The target was Tlp, a small, acid-soluble spore protein from Bacillales. Its binding site lay on helices that presented a mixture of charged, polar and nonpolar side chains.

Target sequence: MDSFKHNQDNRLDNVEKLQDAIHNTEQNMTAANDATSFSSAEDKMTITAKNERRKASIEAMKQEVQDEQEARESGYSTDNI

Starting antibody Fv: VH: DVQLQESGPGLVKPSQSLSLTCTVTGYAFVRYYPSNWIRQFPGNKLEWMGYILFDGSTSYNPSLKSRISITRDTSKNQFFLQLNSVTTEDTATYYCAIGDQGPEYWGQGTLVTVSA VL: DIVLTQSPTIMSVSPGEKVTLTCSASSSVSTISLYWYQQKPGSSPKVWIYSASNLASGVPARFSGSGSGTSYSLTISSMEAEDAASYFCLQDKLNLLTFGGGTKLELK

All structures and binding effects described here were computed, and none of the antibodies was made or assayed. Binder residues carry the prefix HC (heavy chain) or LC (light chain), and unprefixed residues belong to Tlp. Numbering is sequential along each chain and follows no antibody scheme.

Round 1 introduced HC A28S in CDR-H1, where the alanine had no stable contact with Tlp. The variant was predicted to be a much stronger binder than the starting design and became the current lead. The serine hydrogen-bonded to N14 and E64 and formed a backbone hydrogen bond with N14. Nearby, HC Y27 gained contact with D13, and HC Y32 packed against and hydrogen-bonded to E64. The small hydroxyl group probably tied the loop to both polar partners, helping to position the neighboring aromatic rings.

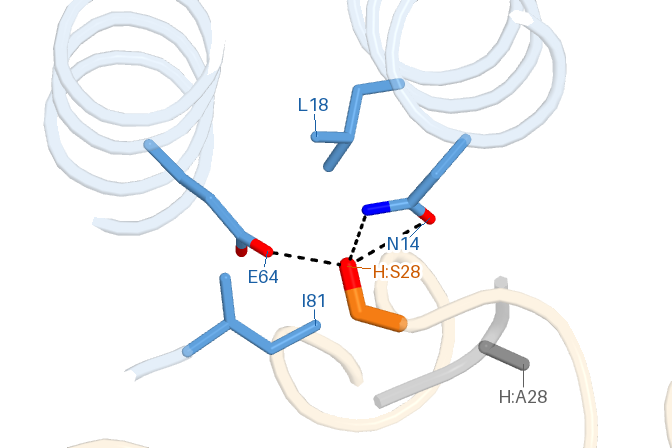
HC A28S near N14, L18 and E64, with the earlier binder superposed on the new pose (old side chain gray, new side chain orange, target residues blue). In every panel, a dashed line is a polar contact in that particular model; only those that persist from model to model count as bonds in the text.

Round 2 examined HC Y32H. This CDR-H1 tyrosine lay against L18, A60, M61 and E64, with a hydrogen bond to E64 and a backbone hydrogen bond to S57. Predicted binding was weakened relative to the current lead, which was retained. Histidine preserved the hydrogen bonds and the contacts with A60 and M61 but no longer packed against L18 or E64, suggesting that the smaller ring covered this surface less well.

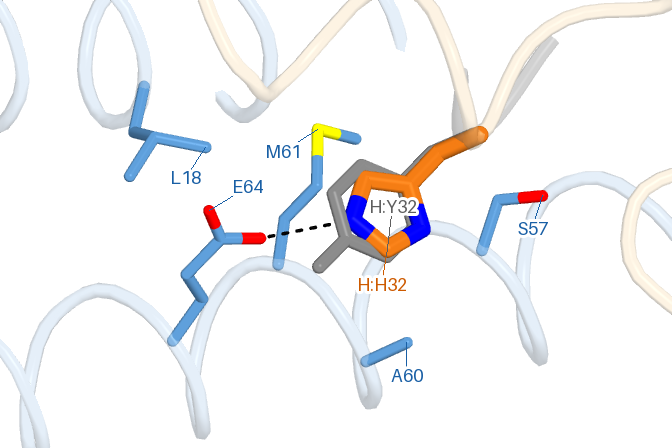
HC Y32H with L18, S57, A60, M61 and E64.

In round 3, HC D100N replaced a CDR-H3 aspartate that formed salt bridges with R53 and R54. It also rested against R54, hydrogen-bonded to N28 and made a backbone hydrogen bond with R53. Introducing the amide sharply lowered computed affinity, and the substitution was discarded. Asparagine bonded only to T25. Although LC N95 gained a hydrogen bond to R53, HC Y33 lost its bond to T25, and the packing of HC P34 against R53 and LC D92 against K50 disappeared. Because asparagine and aspartate are similar in size, the missing negative charge was the likely cause.

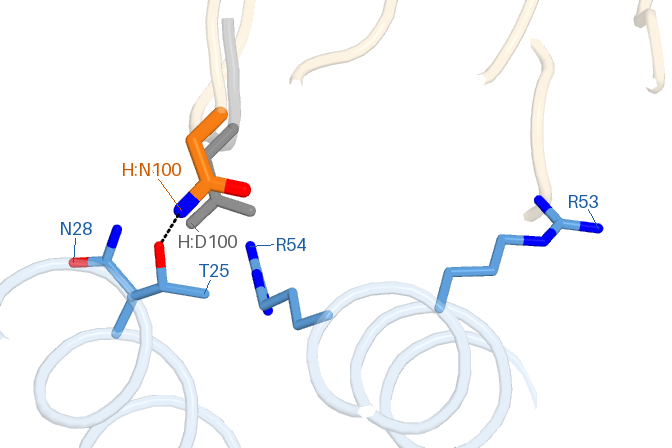
HC D100N with T25, N28, R53 and R54.

Round 4 returned to the tyrosine that contacted L18, S57, A60, M61 and E64, with HC Y32Q. The prediction was that binding would weaken greatly if glutamine were introduced, so tyrosine stayed. The variant could not be placed reliably on Tlp, leaving no contacts to interpret. A flexible amide may have been a poor replacement for the broad aromatic surface.

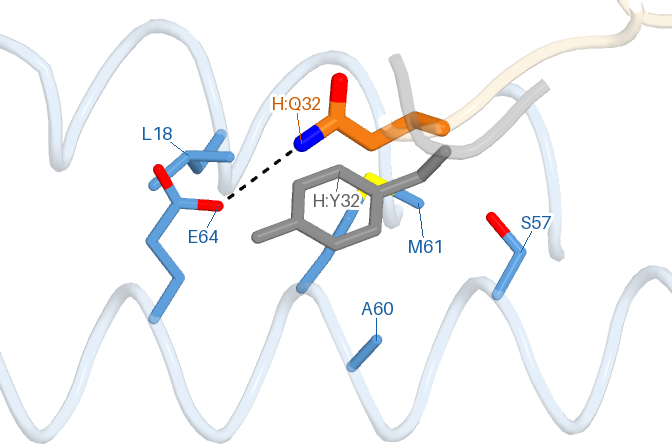
HC Y32Q with L18, S57, A60, M61 and E64.

Round 5 made LC S30Y in CDR-L1, where serine touched D43 and shared a backbone hydrogen bond with it. The variant was modelled as a much weaker binder than the current lead and was set aside. Its pose was too uncertain to explain the result, although crowding by the larger side chain was one possibility.

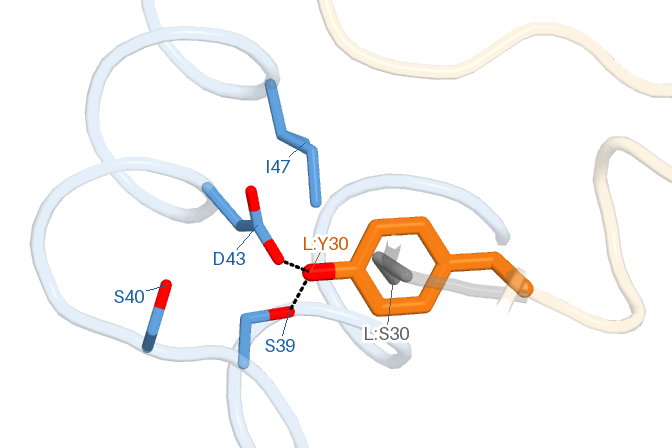
LC S30Y with S39, S40, D43 and I47.

In round 6, LC N95L replaced a CDR-L3 asparagine that only grazed T46. Predicted binding was improved, and this variant, which also carried HC A28S, became the current lead. Leucine settled against A49 and K50, while LC D92 lost its packing against K50 but kept the salt bridge. The methyl group of A49 and the aliphatic stem of K50 probably offered a patch better suited to a nonpolar side chain.

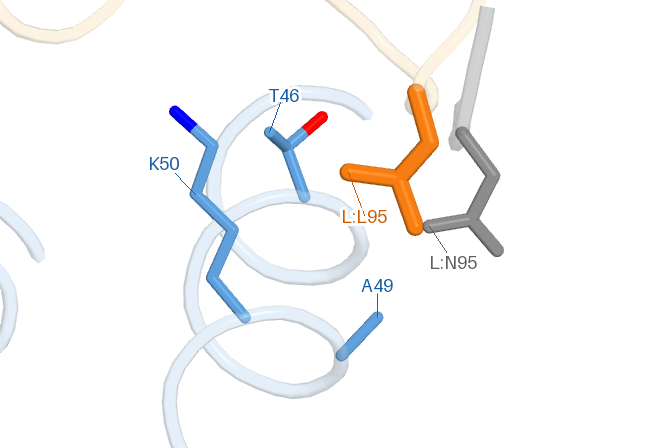
LC N95L with T46, A49 and K50.

Round 7 altered the adjacent position with LC L94Q. The leucine had packed against E42 and M45 and made a backbone hydrogen bond with T46. Introducing glutamine lowered predicted affinity, and the current lead stood. The new residue merely brushed E42 and T46, and LC L95 lost contact with A49. Nonpolar packing against M45 may therefore have helped to seat this stretch of CDR-L3.

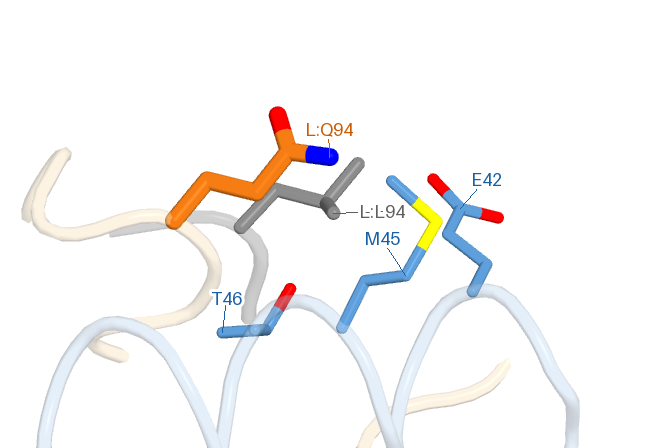
LC L94Q with E42, M45 and T46.

Round 8 applied LC D92W to the CDR-L3 aspartate that formed a salt bridge with K50. With tryptophan in place, binding was expected to weaken substantially, and the substitution was not kept. The ring lay against K50 and LC I32 gained contact with A35, but LC K93 no longer packed against E42, nor LC L94 against M45. The added surface apparently could not compensate for the lost charge pair and the disturbed neighbors.

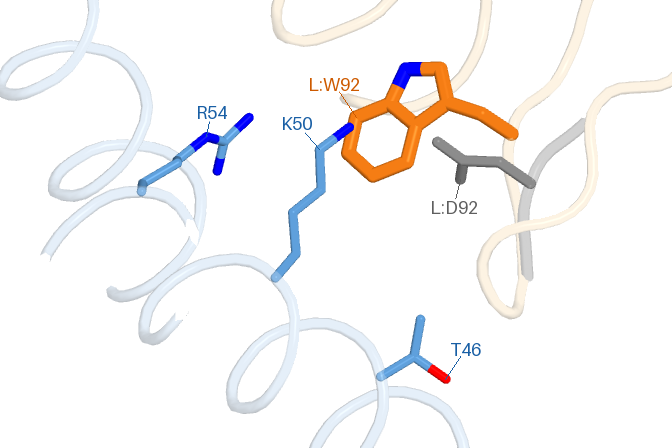
LC D92W with T46, K50 and R54.

In round 9, LC K93S replaced the CDR-L3 lysine that lay against E42 and formed a salt bridge with it. The variant was a weaker predicted binder than the current lead and was dropped. Serine made only marginal contact with T46. LC D92 gained a backbone hydrogen bond to K50, and LC L94 reached A49 but lost its contacts with E42, M45 and T46. The lysine probably both complemented the acidic E42 and held the loop in register.

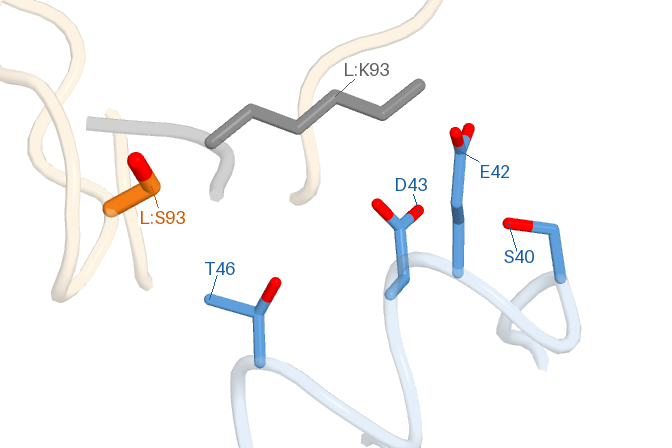
LC K93S with S40, E42, D43 and T46.

Round 10 examined LC L95D, exchanging the recently acquired leucine that rested on A49 and K50. Computed binding was weakened relative to the current lead, so leucine was retained. Aspartate found no persistent partner, despite the nearby positive charge of K50. LC I32 gained contact with A35, but contacts of HC Y27 with N14, HC Y33 with T25 and HC P34 with R53 were lost. Together with the original asparagine, this suggested that the position favored nonpolar packing over a short polar or acidic group.

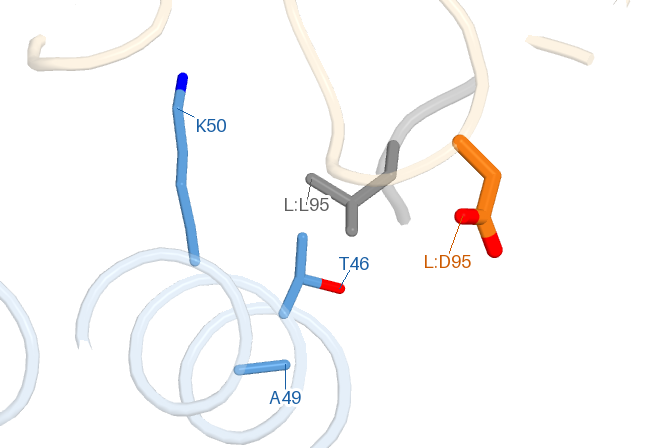
LC L95D with T46, A49 and K50.

Round 11 made HC Y27P in CDR-H1, where tyrosine lay across D13, N14 and K17. Introducing proline greatly lowered modelled affinity, and the current lead was unchanged. Proline touched only K17, HC S28 lost its hydrogen bonds to N14, and HC F29 lost contact with K17. Both the removal of the aromatic ring and the restricted backbone of proline could have contributed.

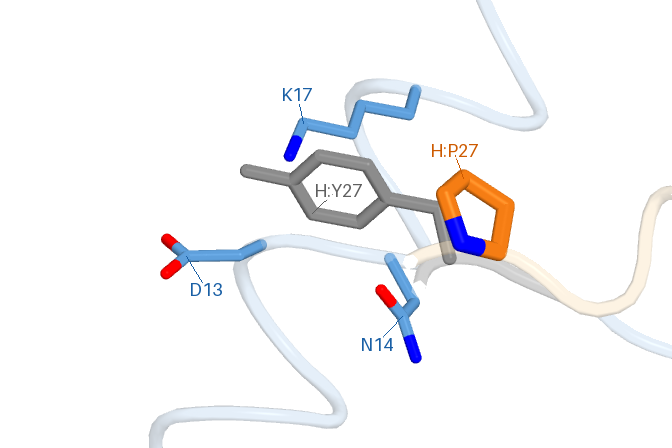
HC Y27P with D13, N14 and K17.

In round 12, HC Y32A replaced the tyrosine that now packed against S57, A60 and M61 while hydrogen-bonding to S57 and E64. Binding was predicted to fall steeply if alanine were introduced, and the variant was rejected. Alanine kept only the backbone bond to S57 and contact with M61. HC Y27 also lost D13, and HC S28 lost its bonds to N14. Since histidine had been less damaging than glutamine or alanine, an aromatic ring appeared to matter here.

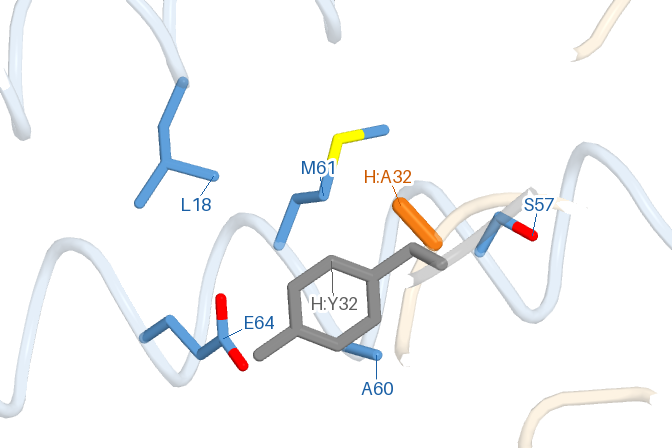
HC Y32A with L18, S57, A60, M61 and E64.

Round 13 introduced HC P34W at a CDR-H1 proline that rested against R53. The variant was computed to be a far weaker binder than the current lead and was not carried forward. Tryptophan contacted both K50 and R53, and LC S30 gained a backbone hydrogen bond to D43. However, HC Y33 lost its bond to T25, HC D100 its backbone bond to R53, and HC Y27 its contact with D13. The bulky ring probably displaced the surrounding heavy-chain loops.

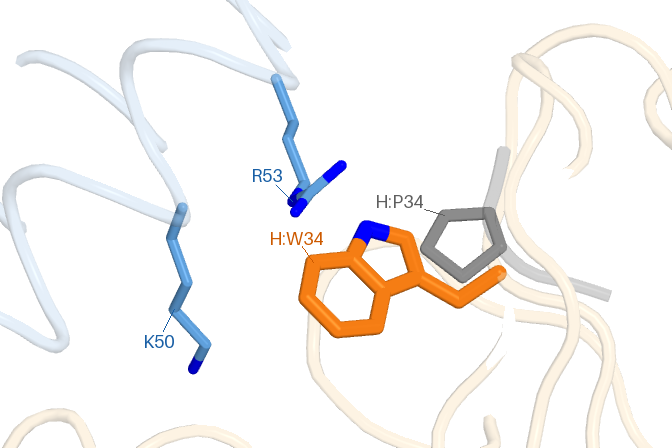
HC P34W with K50 and R53.

Round 14 applied HC D100S to the aspartate that engaged N28, R53 and R54. Predicted binding was greatly weakened relative to the current lead, and aspartate was kept. Serine scarcely reached N28 and R54. In CDR-H1, HC Y27 lost D13 and N14, and HC S28 lost its backbone bond to N14. As with asparagine, a neutral polar group seemed unable to replace a carboxylate beside the paired arginines.

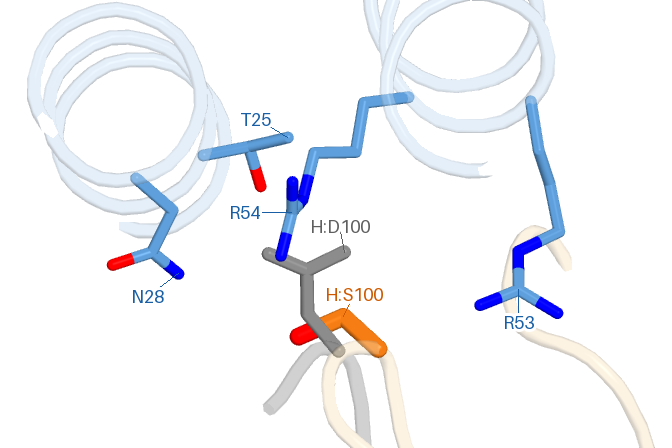
HC D100S with T25, N28, R53 and R54.

In round 15, HC F29N replaced the CDR-H1 phenylalanine that packed against K17, L18 and A21. Introducing asparagine lowered predicted affinity, and the substitution was discarded. The new residue made no lasting contact, HC Y27 lost D13, and HC S28 lost its bonds to N14. The phenyl ring had probably anchored the loop on this largely nonpolar patch.

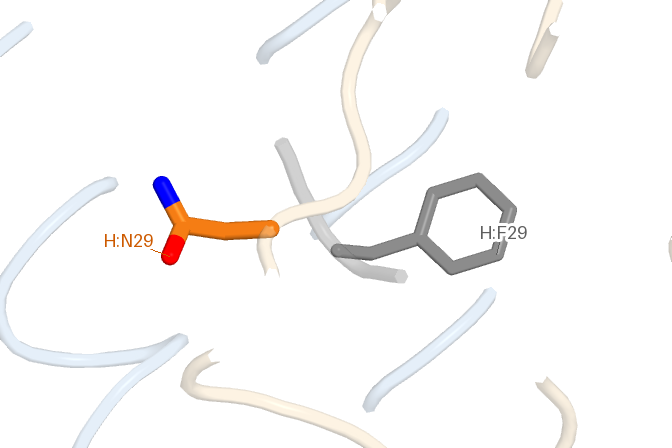
HC F29N, with the earlier binder superposed on the new pose and no target residues drawn.

The best design overall was that of round 6, carrying HC A28S and LC N95L. It was predicted to bind much more strongly than the starting Fv, and its interface was modelled with moderate confidence.

Final design: VH: DVQLQESGPGLVKPSQSLSLTCTVTGYSFVRYYPSNWIRQFPGNKLEWMGYILFDGSTSYNPSLKSRISITRDTSKNQFFLQLNSVTTEDTATYYCAIGDQGPEYWGQGTLVTVSA VL: DIVLTQSPTIMSVSPGEKVTLTCSASSSVSTISLYWYQQKPGSSPKVWIYSASNLASGVPARFSGSGSGTSYSLTISSMEAEDAASYFCLQDKLLLLTFGGGTKLELK

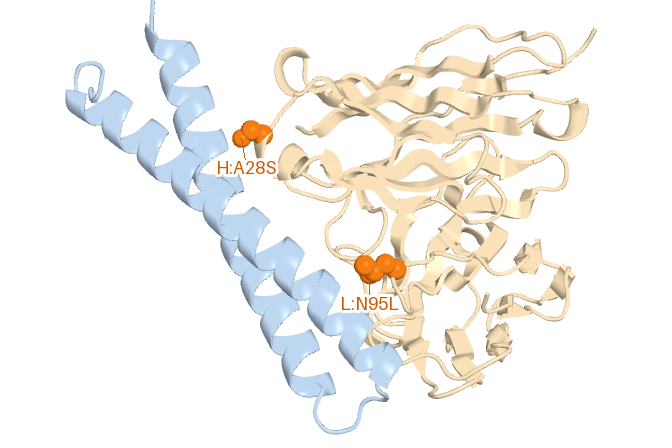
The final complex, with Tlp in pale blue, the Fv in pale orange and the side chains of HC S28 and LC L95 as orange spheres.

Against Tlp, the predictions favored an aromatic CDR-H1, with HC Y27 over D13, N14 and K17, HC F29 on K17, L18 and A21, and HC Y32 along S57, A60, M61 and E64. Among these rings, they preferred a small hydrogen-bonding residue, HC S28, linking N14 and E64. They also favored complementary charges, with HC D100 facing R53 and R54, LC D92 facing K50 and LC K93 facing E42. Nonpolar side chains suited LC L94, against M45, and LC L95, against A49 and K50. The changes to avoid were neutralizing those charged residues, replacing the aromatic residues with smaller ones, making either leucine polar, and placing large rings at HC P34, LC D92 or, on less certain structural grounds, LC S30.